Side-chain replacements in a minibinder against a Chromatiaceae HPt domain-containing protein

The surface covered by the binder on the target, an HPt domain-containing protein from Chromatiaceae, was largely helical. It offered a nonpolar patch of leucine, alanine and glycine, an acidic loop, and a stretch bearing histidine, arginine and tyrosine. All structures and outcomes were computed by scoring predicted interfaces, and none was confirmed by experiment.

Target sequence: MSPNPVSQFDSLSARDEESALESAGDDAALAAELFEALIMGLPAEIESLRACLGESDWPGLAEYAHQTRGATRYCGVPALDAAIEALERAARASDPLRCSEGLAQVEVQVKRLVEP

Starting binder, 63 residues: SIEKLKKTLKILMEYSYLNGDQEKLAKILAAIEKMTAEELKEGMIKMVEIFLTGEKRAAFLAQ

In silico complex, binder last:
Amino acid sequence: MSPNPVSQFDSLSARDEESALESAGDDAALAAELFEALIMGLPAEIESLRACLGESDWPGLAEYAHQTRGATRYCGVPALDAAIEALERAARASDPLRCSEGLAQVEVQVKRLVEP
Amino acid sequence: SIEKLKKTLKILMEYSYLNGDQEKLAKILAAIEKMTAEELKEGMIKMVEIFLTGEKRAAFLAQ
Repeated sequence: MSPNPVSQFDSLSARDEESALESAGDDAALAAELFEALIMGLPAEIESLRACLGESDWPGLAEYAHQTRGATRYCGVPALDAAIEALERAARASDPLRCSEGLAQVEVQVKRLVEP
Repeated sequence: SIEKLKKTLKILMEYSYLNGDQEKLAKILAAIEKMTAEELKEGMIKMVEIFLTGEKRAAFLAQ
């Protein structure tokens, strides 16, 4: 299967420093610390999302995606945040294909943050 | 600015307690108004860490 030829998420920046500063009260050191905390915690959260997907636990997948957004909405990561929002929507719709594609996109956007 | 930090942390706590103890949430929101900038920054970092570990989030909300 060919990859998504036009990803709406790739047009969003991986890191939006202005948004990160705003959320951090204009404190650049805090914005960096929040981002570091996000990066350190994402692998465990991705494993939780994968586990839910593998078990077809759509309510669980939606809940973990929802909770992940509590962190991503405020760390200046618009592409990742949008990807997680799309995954949450897919899980709430109990749509297995969209959930599988959504998680793959989340993983792509995580890589984009850690492997610039 | 300290007021932006208070706003952000309040929104995070409201998001955390959406299905949680609303009485405890109200006390937390009131406490945030009295926090120093350093306390607010530490709290925000802690919340990001907690949101990314589901078991720690459950333990945190049980406090």

Each candidate was made from the baseline, the best design up to that point, and compared with it. Replacements always refer to the binder.

The first candidate combined I11D and L18E. Ile11, in helix 1, had rested against target Tyr74, and loop residue Leu18 had grazed target His66. The pair was superior by the score and became the baseline. Asp11 still lay against Tyr74, while Glu18 formed a hydrogen bond to His66. That bond, which a leucine side chain cannot make, may explain the gain, although neither replacement was tested alone.

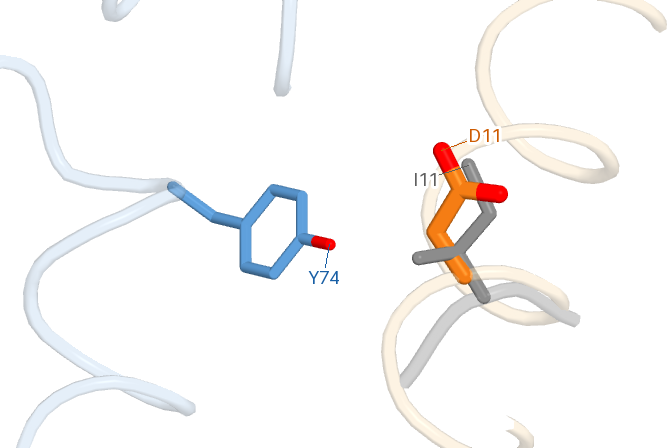
I11D beside target Tyr74, with the old side chain in gray, the new one in orange and the target residue in blue. The close-ups each come from a single predicted structure, whose polar contacts are dashed; the text counts only contacts that most of the models share.

R57G removed a helix 4 side chain that had leaned on target Gln67. It was predicted to improve binding and was carried forward. Gly57 made no persistent target contact, but binder Lys56 gained a salt bridge to target Glu63. Glycine may have let the backbone adjust in favor of this neighboring pair.

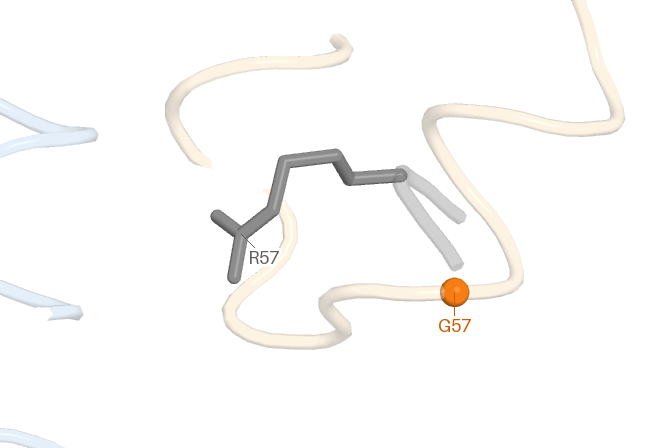
R57G, with the old binder laid onto the new pose and no target residue near enough to draw.

Y15T and F51Q replaced two aromatic residues together. Tyr15, in helix 1, had contacted target His66 and Gly70 and hydrogen-bonded to the side chain and backbone of His66. Phe51, in helix 3, had covered target Gln67, Gly70 and Ala71. The candidate was far inferior by the score and was dropped. The binder could not be placed reliably, so no new contacts could be assigned. Smaller polar groups probably covered this surface poorly, but their separate effects were unresolved.

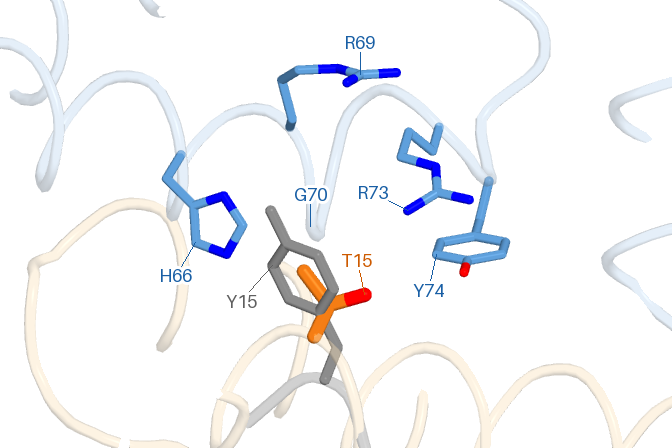
Y15T with target His66, Arg69, Gly70, Arg73 and Tyr74.

In helix 1, T8Q replaced a threonine that had touched target Ser23 and Tyr74 and hydrogen-bonded to the Ser23 backbone. The result was a poorer predicted binder, and Thr8 stayed. Gln8 still touched Ser23 but lost the hydrogen bond and the Tyr74 contact. Binder Met44 also parted from target Leu30, and binder Lys56 from target Glu63. Glutamine was probably too long to put its polar group where the threonine hydroxyl had been.

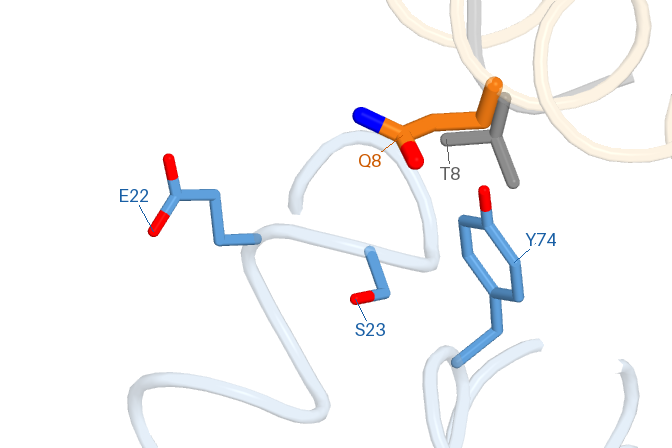
T8Q with target Glu22, Ser23 and Tyr74.

L12M changed a helix 1 leucine that had lain against target Tyr74. This candidate was a better predicted binder and took over as the baseline. Met12 kept the Tyr74 contact, and binder Val48 now reached target Leu38. The flexible, unbranched methionine may have allowed the nonpolar surfaces to settle together more closely.

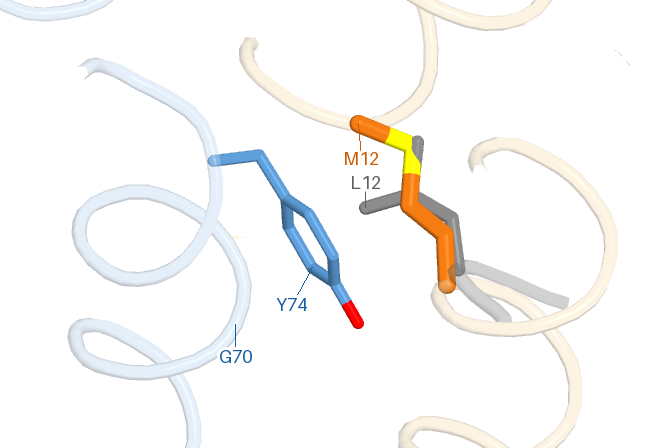
L12M with target Gly70 and Tyr74.

The next candidate paired D11S with I45K. Asp11 had touched target Tyr74, and Ile45, in helix 3, had met target Leu30, Glu33 and Leu34. Predicted binding was essentially unchanged, and neither replacement was kept. Ser11 added hydrogen bonding to Tyr74, while Lys45 preserved the isoleucine's contacts and formed a salt bridge to Glu33. These gains may have been offset by lost packing between binder Val48 and target Leu38 and between binder Leu52 and target Glu45.

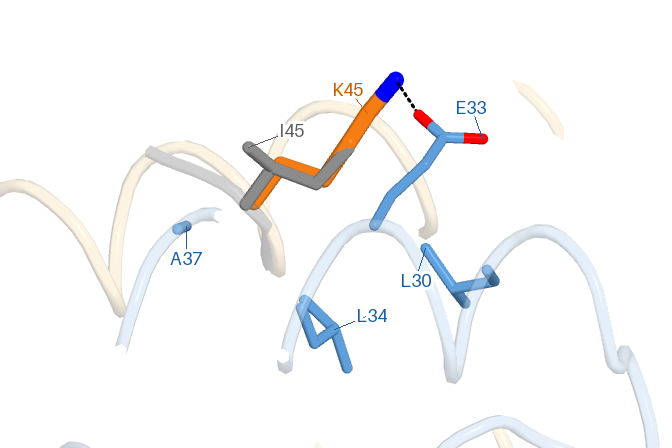
I45K with target Leu30, Glu33, Leu34 and Ala37.

M44Y placed an aromatic ring in helix 3, where methionine had nestled against target Leu30 and Leu34. It was predicted to impair binding severely and was discarded. Tyr44 touched target Ser23, Leu34 and Tyr74 and hydrogen-bonded to the backbones of Ser23 and Tyr74, but it left Leu30. Binder Val48 shifted from target Leu38 to Leu34, and binder Leu52 lost target Glu45 and Thr68. The rigid ring apparently disturbed the seating of helix 3 by more than its hydrogen bonds could repay.

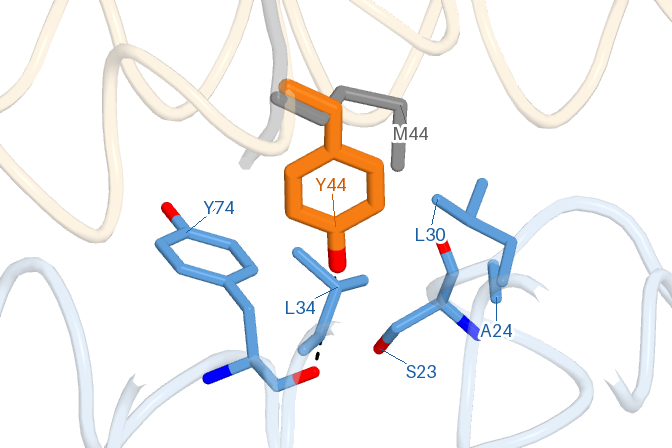
M44Y with target Ser23, Ala24, Leu30, Leu34 and Tyr74.

Y15D was tested together with T36S. In this baseline Tyr15 had spanned target His66, Arg69, Gly70 and Arg73 and hydrogen-bonded to His66, whereas loop residue Thr36 had no lasting target contact. The combination was inferior by the score and was set aside. Asp15 exchanged the tyrosine's contacts for a salt bridge to target Arg73 and a hydrogen bond to target Tyr74, and Ser36 remained unengaged. Loss of the ring's broad coverage was the likelier cause, though it was not isolated.

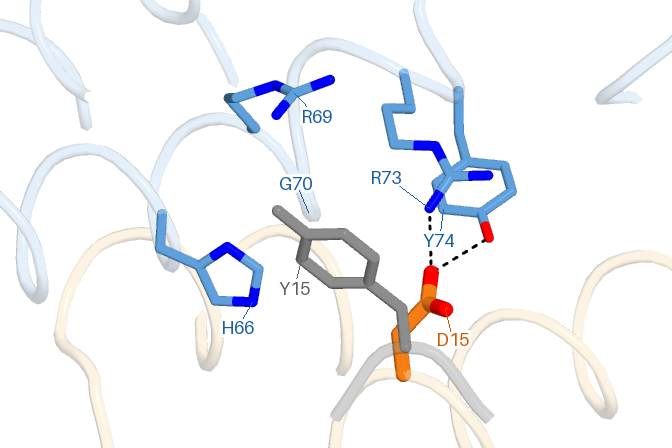
Y15D with target His66, Arg69, Gly70, Arg73 and Tyr74.

F51I substituted a branched aliphatic side chain for the ring over target Gln67, Gly70 and Ala71. The score hardly moved, so Phe51 was retained. Ile51 met target Thr68, Gly70 and Ala71. Elsewhere, binder Asp11 gained polar bonds to target Arg73 and Tyr74 and binder Val48 reached target Ala71, while binder Ile45 and Leu52 lost target Leu34 and Thr68, respectively. A sizable nonpolar group seemed sufficient here, given some rearrangement.

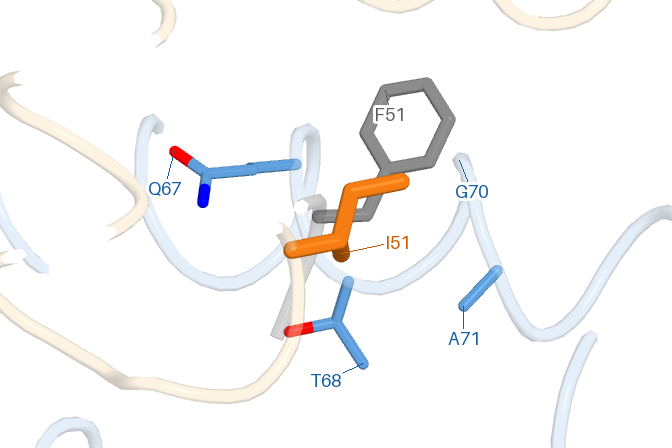
F51I with target Gln67, Thr68, Gly70 and Ala71.

I45V shortened the side chain that had contacted target Leu30, Glu33 and Leu34. The candidate was a comparable predicted binder, and the baseline stood. Val45 kept only the Leu34 contact, suggesting that the longer reach of isoleucine contributed little.

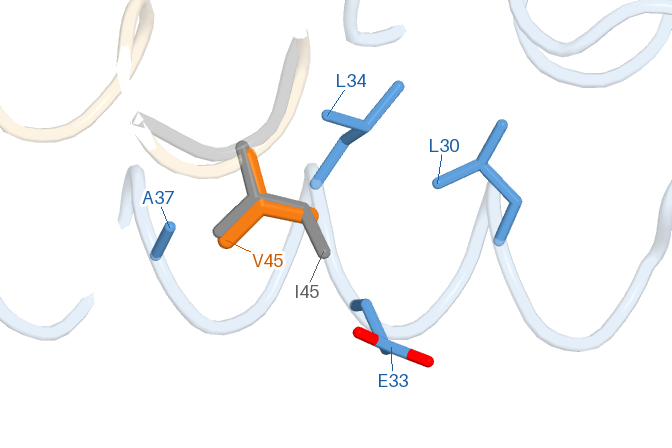
I45V with target Leu30, Glu33, Leu34 and Ala37.

I45K and E49K introduced two lysines into helix 3, where Ile45 had met target Leu30, Glu33 and Leu34 and Glu49 had only brushed target Ala37. They were predicted to leave binding about the same and were not adopted. Lys45 again kept the packing and added a salt bridge to Glu33, Lys49 rested on Ala37, and binder Leu52 lost target Thr68. Salt bridges near solvent often yield little because both partners must shed water, which may have applied here.

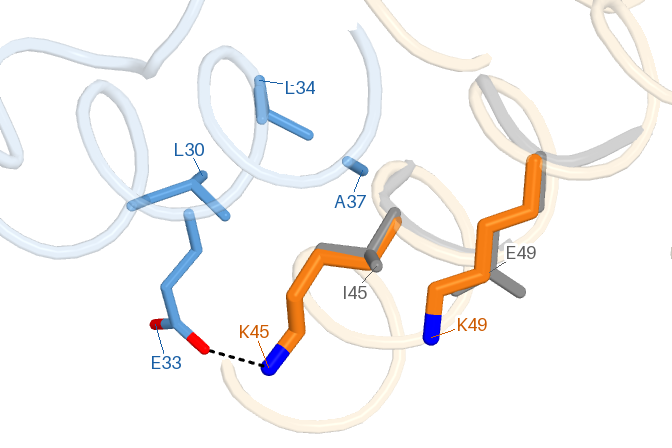
I45K and E49K with target Leu30, Glu33, Leu34 and Ala37.

I50F enlarged a helix 3 residue that had made no sustained contact with the target. By the score it was about level with the baseline, which remained in place. Phe50 did not engage the target either, the probable reason for the lack of effect.

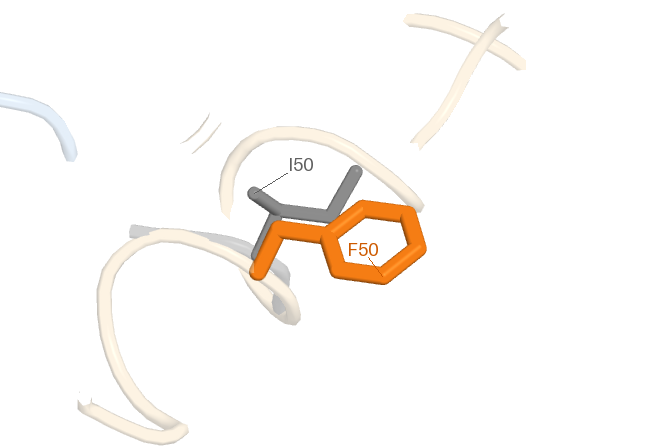
I50F, with no target residue near enough to draw.

At the amino terminus, S1Y replaced a serine whose backbone had hydrogen-bonded to that of target Gly25. This gave a much poorer predicted binder, and Ser1 was kept. Tyr1 lay against target Gly25 and Asp27 and hydrogen-bonded to Asp27, but the backbone bond was gone. Binder Leu5 also lost Gly25, and binder Lys41 lost its salt bridge to Asp27. The bulky ring probably displaced a well-fitted set of interactions around the acidic loop.

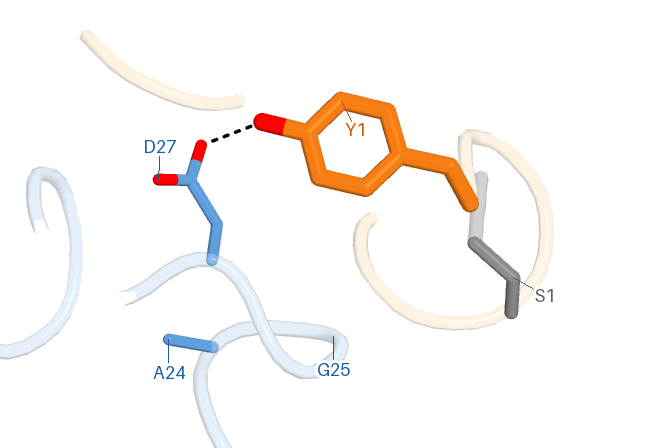
S1Y with target Ala24, Gly25 and Asp27.

D11R and Y15W were made together in helix 1. Asp11 had touched target Tyr74, and Tyr15 had covered target His66, Arg69, Gly70 and Arg73 while hydrogen-bonding to His66. Superior by the score, this candidate became the baseline. Arg11 stayed against Tyr74. Trp15 covered the same residues as the tyrosine and kept the bond to the His66 backbone, though not to its side chain. The larger indole may have fitted this surface more fully, but a contribution from Arg11 could not be excluded.

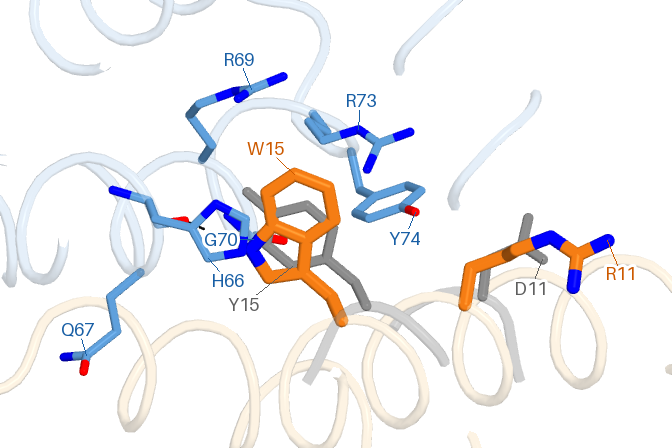
Y15W and D11R with target His66, Gln67, Arg69, Gly70, Arg73 and Tyr74.

F51H exchanged the phenyl ring on target Gln67, Gly70 and Ala71 for an imidazole. Predicted binding was greatly impaired, and the replacement was rejected. His51 touched the same residues and added a backbone hydrogen bond with Gln67, so the contacts alone did not explain the loss. Since isoleucine had been tolerated, the cost of burying a polar group was a plausible cause.

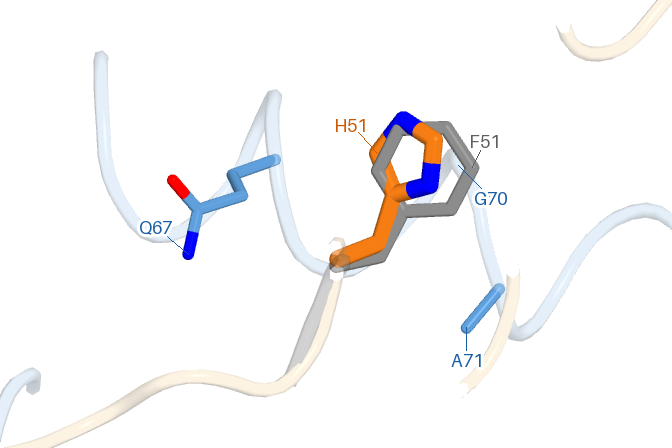
F51H with target Gln67, Gly70 and Ala71.

T53W altered a loop residue that had made only glancing contact with target Glu45. The candidate was neither clearly superior nor inferior by the score and was not carried forward. Trp53 was just as marginal at Glu45, although binder Val48 gained target Ala71. The added bulk probably lay mostly outside the interface.

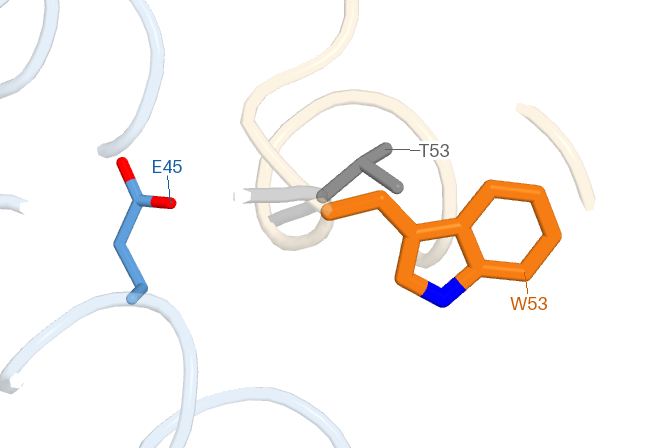
T53W with target Glu45.

The best design overall was the baseline established by D11R and Y15W. It differed from the start by I11R, L12M, Y15W, L18E and R57G, was far superior to it by the score, and had a confidently predicted interface.

Final binder sequence: SIEKLKKTLKRMMEWSYENGDQEKLAKILAAIEKMTAEELKEGMIKMVEIFLTGEKGAAFLAQ

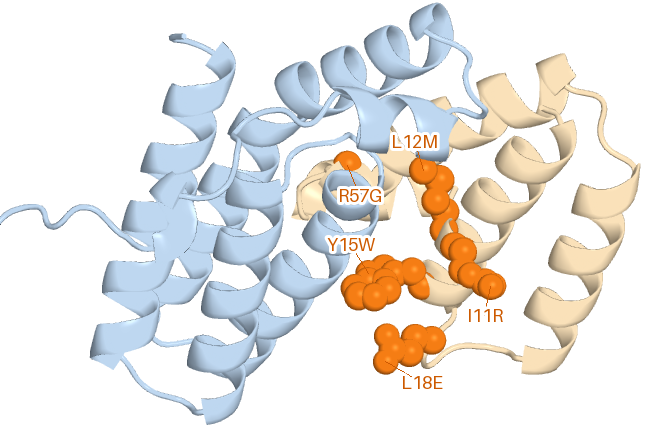
The whole final complex, with the target in pale blue, the binder in pale orange and side chains that differ from the start as orange spheres.

Taken together, the predictions favored a binder carried by helices 1 and 3. In helix 1 they favored a large aromatic residue at position 15, over target His66, Arg69, Gly70 and Arg73, and methionine rather than leucine at position 12, against target Tyr74. In helix 3 they favored flexible, nonpolar Met44 on target Leu30 and Leu34, and phenylalanine or isoleucine at position 51, over target Gly70 and Ala71. Binder Val48 and Leu52 completed this nonpolar face but were never varied.

Around the acidic loop, the predictions favored small residues, with binder Ser1 and Thr8 hydrogen-bonded to the target backbone. Binder Lys4 and Lys41, also unvaried, paired with the nearby target acids. Glycine was preferred to arginine at binder position 57, and binder Glu18, bonded to target His66, was part of a favorable pair. Binder positions 11, 45, 49, 50 and 53 appeared permissive. The predictions disfavored tyrosine's bulk at positions 1 and 44, the longer glutamine at position 8, and candidates with small polar residues at position 15 or polar ones at position 51. Added hydrogen bonds or salt bridges did not improve predicted binding when they came at the expense of existing packing.